Mutations at the interface between an antibody Fv and an HMA domain

The target was an HMA (heavy-metal-associated) domain-containing protein from Bdellovibrionota, possibly one domain of a longer chain. Its site comprised a helix, a neighbouring strand and the adjoining loops.

Target sequence: MGVCGGKMKALDIEVTGMSCGGCVKKITDHFQSLAGVDQVQVELDQQKIKMNLEDNVSNMRIRNDLIELGFQVTKMTKV

Starting Fv sequence: VH: DVQLQESGPGLVKPSQSLSLTCSVTGYVSQKKYMDSWIRQFPGNKLEWMGYINKMGNATFNPSLKSRFSITRDTSKNQFFLKLNSVTTEDTATYYCTRLDLDEESRMFWGQGTSVTVSS VL: DIQLTQTTSSLSASLGDRVTISCRASQDTDEGFNWYQQKPDGTVKLLIYYADKLESGVPSRFTASGSGRDYSLAISNLEQEDIATYFCQQLLDAPWTFGGGTKLEIK

Predicted complex (target, then binder):
Amino acid sequence: MGVCGGKMKALDIEVTGMSCGGCVKKITDHFQSLAGVDQVQVELDQQKIKMNLEDNVSNMRIRNDLIELGFQVTKMTKV
Amino acid sequence: DVQLQESGPGLVKPSQSLSLTCSVTGYVSQKKYMDSWIRQFPGNKLEWMGYINKMGNATFNPSLKSRFSITRDTSKNQFFLKLNSVTTEDTATYYCTRLDLDEESRMFWGQGTSVTVSS
Amino acid sequence: DIQLTQTTSSLSASLGDRVTISCRASQDTDEGFNWYQQKPDGTVKLLIYYADKLESGVPSRFTASGSGRDYSLAISNLEQEDIATYFCQQLLDAPWTFGGGTKLEIK
Repeated sequence: MGVCGGKMKALDIEVTGMSCGGCVKKITDHFQSLAGVDQVQVELDQQKIKMNLEDNVSNMRIRNDLIELGFQVTKMTKV
Repeated sequence: DVQLQESGPGLVKPSQSLSLTCSVTGYVSQKKYMDSWIRQFPGNKLEWMGYINKMGNATFNPSLKSRFSITRDTSKNQFFLKLNSVTTEDTATYYCTRLDLDEESRMFWGQGTSVTVSS
Repeated sequence: DIQLTQTTSSLSASLGDRVTISCRASQDTDEGFNWYQQKPDGTVKLLIYYADKLESGVPSRFTASGSGRDYSLAISNLEQEDIATYFCQQLLDAPWTFGGGTKLEIK
């Protein structure tokens, strides 16, 4: 395993406004390019996003980025 | 410097609709933001009413039971509150706010406008 | 919904004192947490955002700390201008919620 691993966290994010596969790609492309975000899973039917990310990445930044992309965040849960 | 200014009537009769305008000045056009209405009841309790993003998507406090809407006119840098079927329990000071989406939870507030619902 | 509790509704202190105002959330807010000063005329000023970041133009005698569910605001070297009501807010989850406020008086 890599020596540079930091503390990781997982987020379950409930959203509204995801209507199609374009939304899935938009979210996935954005967050997978973001430093410290390891894995992004978008569940279109359930209007949920799951992420694994470094603990030092701000949950507020994730929420704010989703809002800027045009989605409404109703709940964020650290798992 | 972001500046927010509320405007609208200070007195509304029960069962009518309350309409307020927030005018925003002093922002940079490239900033990412989200706008809200917050009210403060007599006795100091603060209640967030809802927010609207730059694209016009809105989220509401369920306590308002679909009486509340928030809309925007981006060309005028304004956003609006409409609260239907008001009662004396809607008497409050109403504030508009802007959240800077690039700075976590940094928020700018208007001065507040007092609204009384009275027959 | 996340409920915020400021158990102290009022404080009385002397000029030059240090006071601490506490706010407890019913669930983790993960530092999505602000502190405000409301002057008697109703104007609201952001003091602290994202749990511990000082807003521009706010004196460094205001500090804040906390994480998870427990947050506090400290005011050192109290001045007459600090007479106000202080509110906490969480803004991670909608609906955003506020504490009941703590009124500070200088005796």

All structures and outcomes described here were predicted by modelling, and none was checked by experiment. Antibody residues carry the prefix HC (heavy chain) or LC (light chain) and are numbered sequentially along each chain; unprefixed residues belong to the target.

In the starting model, the HC loops met the helix at Met60, Asn64, Ile67 and Glu68 and the strand at Gln72. The LC loops touched Ser58, Asn59, Met60, Arg63, Lys75 and Met76. Each step mutated the baseline, the best design so far, and was carried forward only if it improved on it.

The first step, HC Glu104→Asp/LC Leu91→Phe, altered a glutamate that lay against Met60 and had a backbone hydrogen bond to Asn64, and a leucine whose backbone bonded to Arg63. The modelled interaction became much weaker. No reliable placement of the antibody emerged, so the loss could not be traced to either mutation.

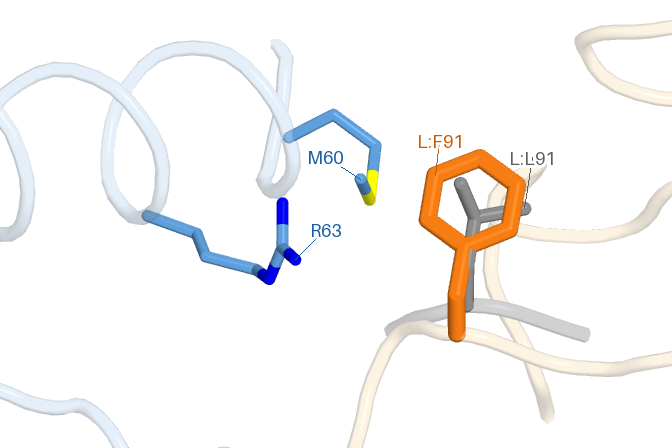
LC Leu91→Phe beside Met60 and Arg63, with the old side chain in gray, the new one in orange and target residues in blue. These views use one predicted model apiece and draw its polar contacts as dashes; the text counts only contacts that most of the models share.

In HC Lys32→Arg/HC Asn53→Trp/HC Glu104→Asp, the same glutamate changed along with a lysine resting on Glu68 and an asparagine hydrogen-bonded to the Ile67 backbone. This weakened the modelled interaction. HC Arg32 formed a salt bridge with Asp65 but approached the like-charged Arg61, HC Trp53 lay against Ile67, and HC Asp104 bonded to Ser58. The antibody shifted, perhaps to accommodate the bulky tryptophan, separating HC Met34 from Ile67 and breaking the bond between LC Leu91 and Arg63.

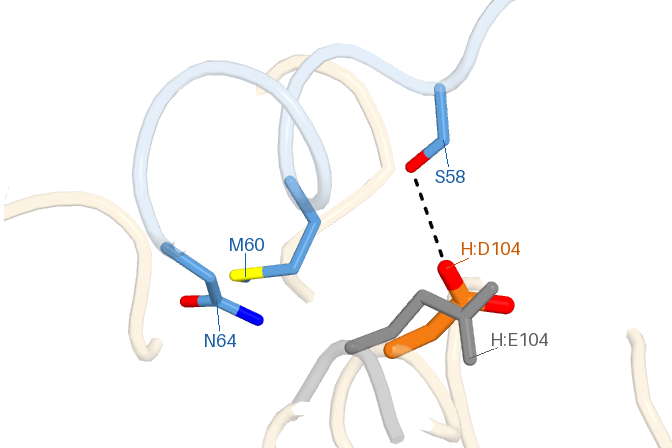
HC Glu104→Asp with Ser58, Met60 and Asn64.

HC Ala58→Ser/LC Leu91→Trp/LC Trp96→Gln replaced the leucine bonded to Arg63, together with an alanine that grazed Gln72 and a tryptophan that grazed Arg63. A much weaker modelled interaction resulted, with no dependable arrangement of the complex. A large ring at LC position 91 may have fitted poorly, although removing LC Trp96 could also have unsettled the loop.

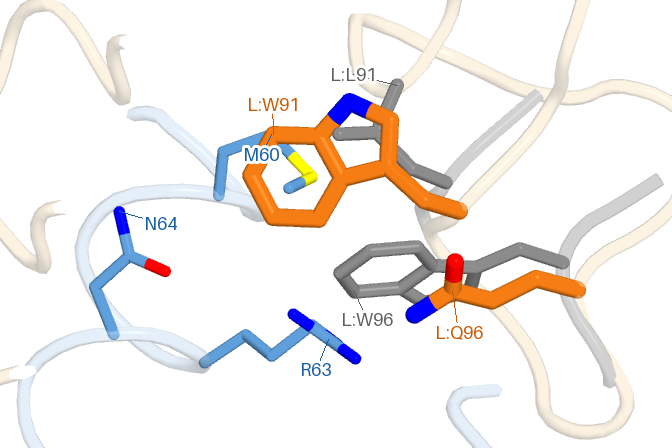
LC Leu91→Trp/LC Trp96→Gln near Met60, Arg63 and Asn64.

Next came HC Leu101→Thr/LC Asp93→Ser. The leucine contacted Asn64, Ile67 and Glu68, while the aspartate touched Lys75 and bonded to the Met76 backbone. The modelled interaction was essentially unchanged, and the baseline stood. HC Thr101 kept only the packing and backbone bond with Asn64, LC Ser93 met Thr74, and HC Lys32 left Glu68. Neither original side chain appeared indispensable.

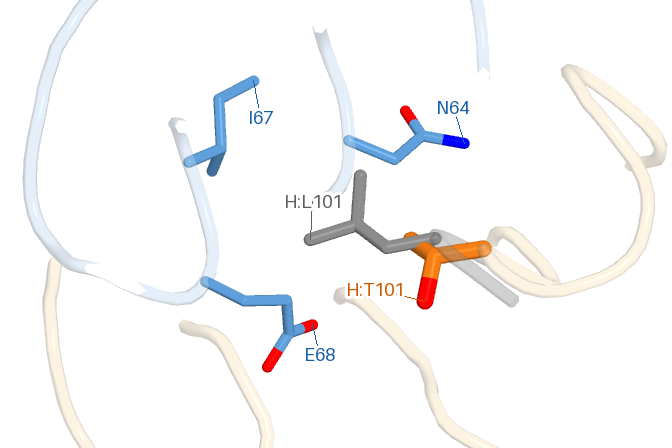
HC Leu101→Thr with Asn64, Ile67 and Glu68.

HC Thr59→Val/HC Asp100→Tyr/LC Leu92→Phe exchanged a threonine hydrogen-bonded to Gln72, an aspartate just reaching Asn64, and a leucine in slight contact with Met60, Arg63 and Met76. The modelled interaction grew weaker. The new contacts were uncertain, leaving the cause unresolved among the three mutations.

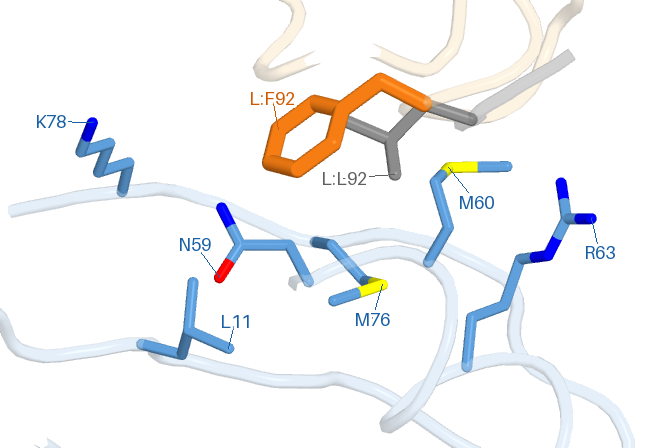
LC Leu92→Phe amid target residues including Asn59, Met60, Arg63 and Met76.

That lightly engaged leucine changed again in LC Asp30→Arg/LC Leu92→Tyr, now with an aspartate that touched and hydrogen-bonded to Asn59. The pair gave a weaker modelled interaction. Both new side chains contacted Asn59, but the hydrogen bond was gone and LC Arg30 lay close to Lys9 and Lys78. Repulsion between these positive charges was a plausible cause.

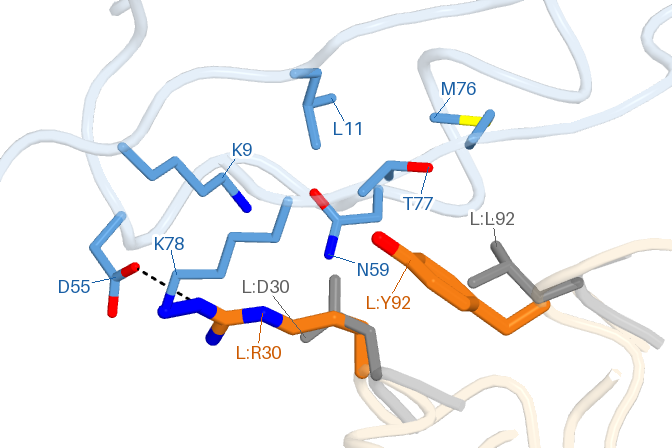
LC Asp30→Arg/LC Leu92→Tyr with target residues including Lys9, Asn59, Met76 and Lys78.

In HC Tyr33→Asn/HC Ser105→Lys/LC Leu91→Tyr, the original tyrosine and serine only brushed Glu68 and Met60, respectively, while the leucine bonded to Arg63. The modelled interaction weakened. The antibody moved, with HC Lys105 reaching Ser58 and the Asn56 backbone, HC Asn33 finding no lasting partner, and LC Tyr91 merely skimming Met60. Although HC Lys32 gained a salt bridge to Glu68, the loss of backbone bonds to Arg63 and Asn64 probably outweighed it.

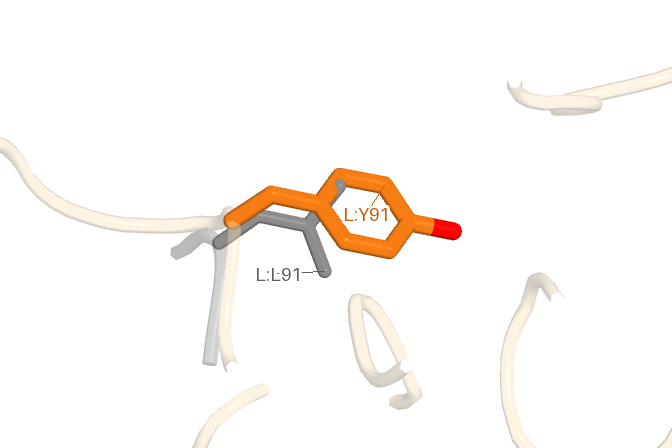
LC Leu91→Tyr, with the earlier antibody superimposed on the new pose.

HC Ser105→Arg/LC Leu91→Arg/LC Asp93→Ser revisited the serine near Met60, the leucine bonded to Arg63 and the aspartate at Lys75 and Met76. The modelled interaction was far weaker, and the antibody could not be placed with confidence. Because LC Ser93 had been tolerated earlier, suspicion fell on the arginines, particularly the one introduced near the positive Arg63.

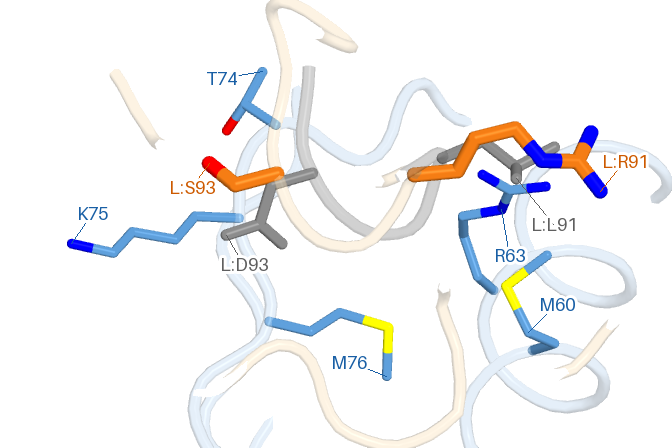
LC Leu91→Arg/LC Asp93→Ser superimposed on the earlier pose, with Met60, Arg63, Thr74, Lys75 and Met76.

HC Thr59→Asp/HC Leu99→Gln replaced the threonine bonded to Gln72 and a leucine at the fringe of Arg63 and Asn64. Here the modelled interaction lost strength. Both positions had become more polar, but without a trustworthy structure no contact could explain the result.

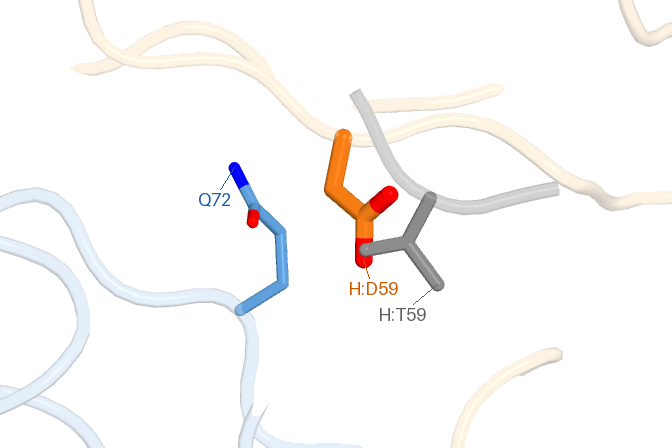
HC Thr59→Asp beside Gln72.

The following step, HC Tyr33→Thr/LC Leu91→Met, changed the tyrosine bordering Glu68 and the leucine bonded to Arg63. It left the modelled interaction weaker and the geometry uncertain. Methionine preserves hydrophobicity, so leucine's branched shape may have mattered, unless the missing HC tyrosine was responsible.

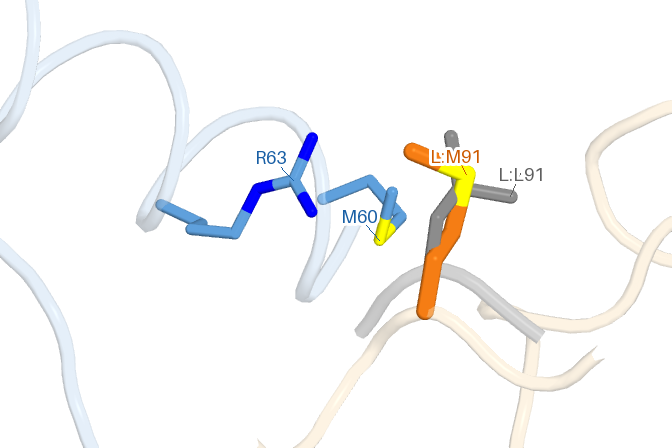
LC Leu91→Met with Met60 and Arg63.

HC Tyr51→Asn/HC Asp100→Glu/LC Asp30→Thr affected, in order, a hydrogen bond to Gln72, a marginal contact with Asn64 and a hydrogen bond to Asn59. The modelled interaction held about level, and the mutations were not kept. HC Asn51 and LC Thr30 scarcely reached those partners, HC Glu100 had no steady contact, and the backbone bonds to Asn64 disappeared. The contacts did not explain why these losses cost so little.

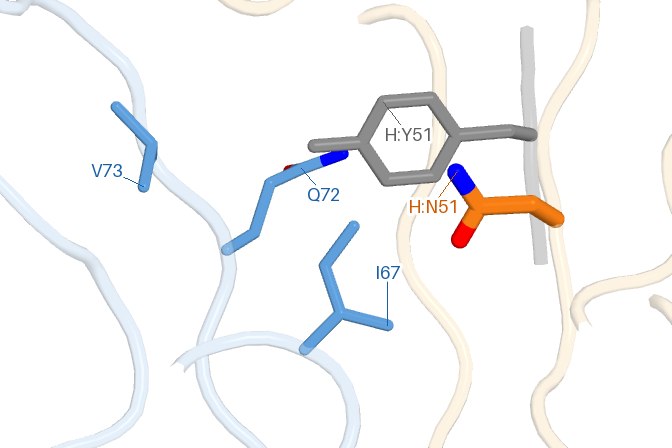
HC Tyr51→Asn near Ile67, Gln72 and Val73.

LC Glu31→Leu/LC Ala94→Thr replaced a glutamate with no persistent target contact and an alanine that grazed Thr74. The modelled interaction became stronger, and this design became the baseline. LC Leu31 stayed unengaged, whereas LC Thr94 made a backbone-to-backbone hydrogen bond with Thr74, and the HC Ala58 backbone bonded to Gln72. Threonine favors extended conformations and may have aligned the loop with the target strand, though its effect was not isolated.

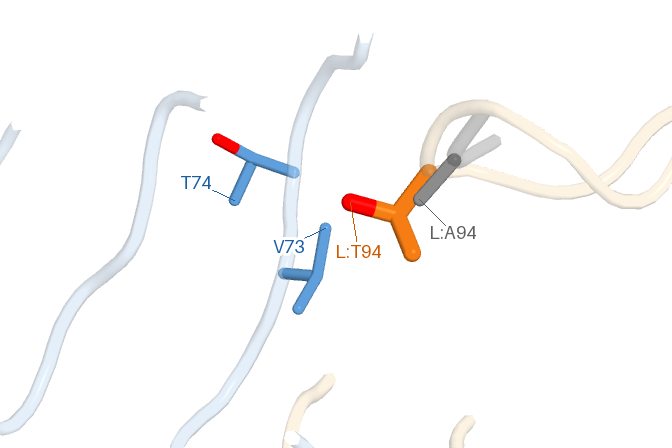
LC Ala94→Thr alongside Val73 and Thr74.

HC Leu99→Phe/LC Leu91→Gln then changed two leucines, the first at the edge of Arg63 and Asn64 and the second bonded to Arg63. Relative to the new baseline, the modelled interaction was weaker. Both positions kept their contacts, but HC Glu104 lost Met60 and Asn64, and LC Asp30 no longer rested against Asn59. This suggested an indirect effect on neighbouring loops.

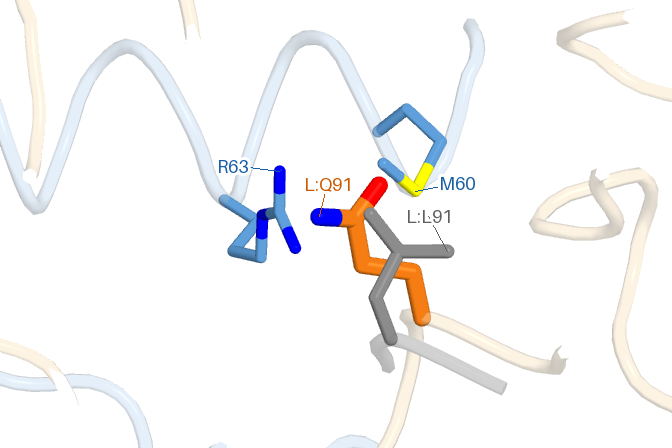
LC Leu91→Gln with Met60 and Arg63.

In HC Lys54→Arg/LC Asp93→Val, the lysine had no steady partner, while the aspartate touched Lys75 and bonded to the Met76 backbone. The step strengthened the modelled interaction, and both mutations were carried forward. HC Arg54 formed a salt bridge with Glu68, and LC Val93 lay along Val73, Thr74 and Lys75. The LC Leu92 backbone gained a bond to Arg63, while the second HC loop traded hydrogen bonds for packing against Ile67 and Gly70. Arginine's reach and valine's nonpolar, strand-favoring shape could both have contributed.

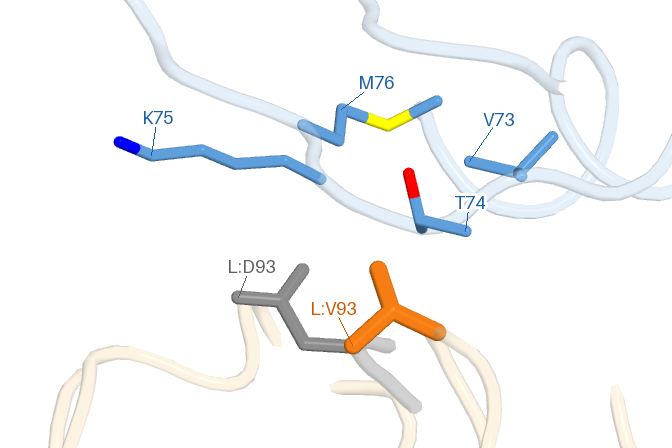
LC Asp93→Val with Val73, Thr74, Lys75 and Met76.

LC Leu91→Val/LC Leu92→Ile/LC Val93→Ile made conservative exchanges in a stretch that bonded to Arg63 and covered Val73 through Met76. The modelled interaction came out weaker. The backbone bonds and strand contacts survived, and LC Ile92 added packing against Met60 and Arg63, so the contacts offered no clear explanation. Three consecutive β-branched residues may have strained the loop.

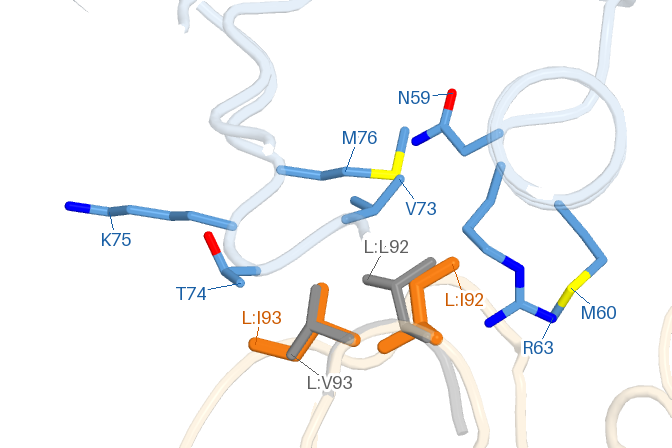
LC Leu92→Ile/LC Val93→Ile with Asn59, Met60, Arg63 and Val73 through Met76.

HC Lys32→Arg/HC Thr59→Gly/LC Leu92→Phe replaced side chains that by then rested on Glu68, Gln72 and Met76, respectively. A stronger modelled interaction followed, and all three entered the baseline. LC Phe92 spread across Asn59, Met60, Arg63 and Met76 while keeping the backbone bond to Arg63. HC Arg32 added a salt bridge to Asp65 despite nearby Arg61, and HC Tyr51 settled against Gln72, which HC Gly59 hardly reached. The broader packing and charge pairing probably helped, but both the phenylalanine and the arginine had appeared in poorer designs, so the accompanying mutations seemed to matter.

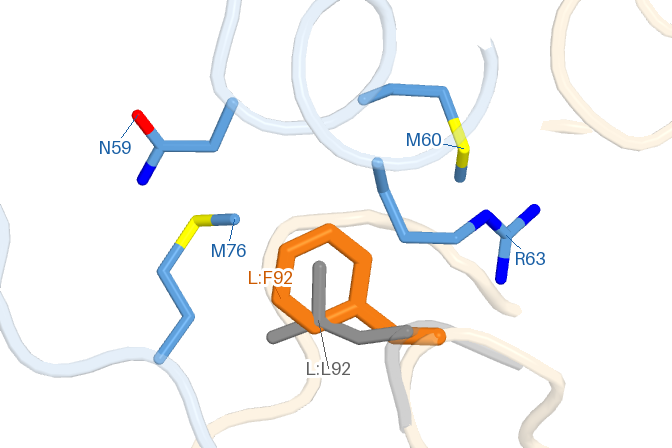
LC Leu92→Phe with Asn59, Met60, Arg63 and Met76.

HC Leu101→Asn/LC Tyr50→Gln put amides in place of a leucine spanning Asn64, Ile67 and Glu68 and a tyrosine lying on Met60. There was no appreciable change in the modelled interaction, so the baseline remained. Neither new residue held a target contact, but HC Asp102 now touched and hydrogen-bonded to Asn64, possibly compensating.

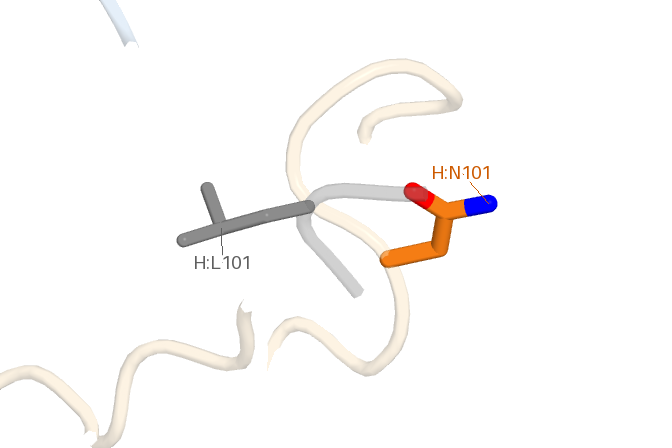
HC Leu101→Asn, with the earlier antibody superimposed on the new pose.

HC Arg54→Ser/LC Gly32→Arg exchanged the arginine paired with Glu68 and a glycine that just reached Met60. The modelled interaction weakened sharply. HC Ser54 had no stable contact, and LC Arg32 lay against Met60. HC Arg32 took up a salt bridge to Glu68, while HC Asn53 lost its bond to the Glu68 backbone. Loss of the original charge pair, crowding near Met60, or both could have been responsible.

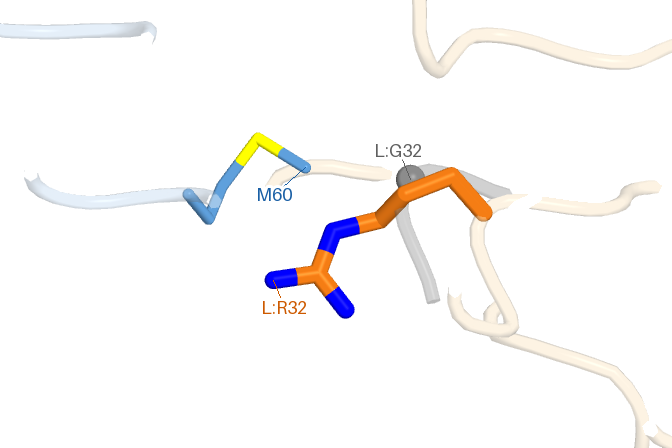
LC Gly32→Arg beside Met60.

The best design overall therefore carried HC Lys32→Arg/HC Lys54→Arg/HC Thr59→Gly and LC Glu31→Leu/LC Leu92→Phe/LC Asp93→Val/LC Ala94→Thr. Its modelled interaction was much stronger than that of the starting Fv, and its interface was predicted with confidence.

Final Fv sequence: VH: DVQLQESGPGLVKPSQSLSLTCSVTGYVSQKRYMDSWIRQFPGNKLEWMGYINRMGNAGFNPSLKSRFSITRDTSKNQFFLKLNSVTTEDTATYYCTRLDLDEESRMFWGQGTSVTVSS VL: DIQLTQTTSSLSASLGDRVTISCRASQDTDLGFNWYQQKPDGTVKLLIYYADKLESGVPSRFTASGSGRDYSLAISNLEQEDIATYFCQQLFVTPWTFGGGTKLEIK

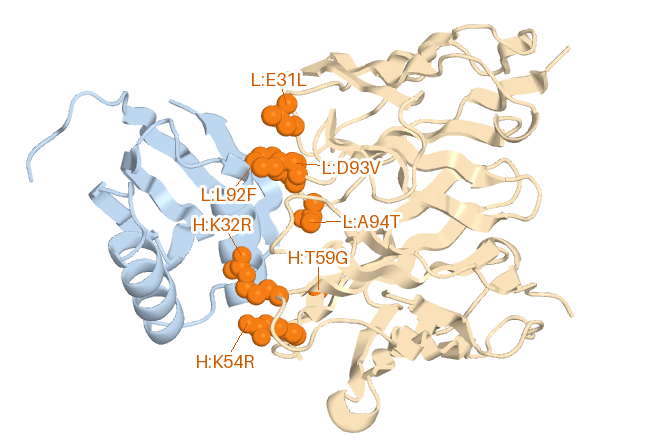
The whole final complex, with the target in pale blue, the antibody in pale orange and side chains that differ from the start as orange spheres.

Taken together, the predictions favored a third LC loop that bridged the helix and strand. This meant leucine at LC 91 with its backbone bonded to Arg63, phenylalanine at LC 92 against Met60 and Met76, a compact nonpolar valine at LC 93, and threonine at LC 94, which in the final model bonded to Gln72 and the Val73 backbone. They also favored arginines at HC 32 and HC 54 facing the acidic Asp65 and Glu68, with HC Met34 and HC Asn53 retained at Ile67 and HC Glu104 at Met60 and Asn64. HC 51, HC 101 and LC 50 tolerated smaller or more polar residues.

The predictions disfavored positive charge at LC 30 near the target's lysines, tryptophan at HC 53, and removal of HC Arg54 combined with bulk at LC 32. Most consistently, every design that replaced LC Leu91 had a weaker modelled interaction. Since mutations always came in groups, each of these single-position preferences remained an inference.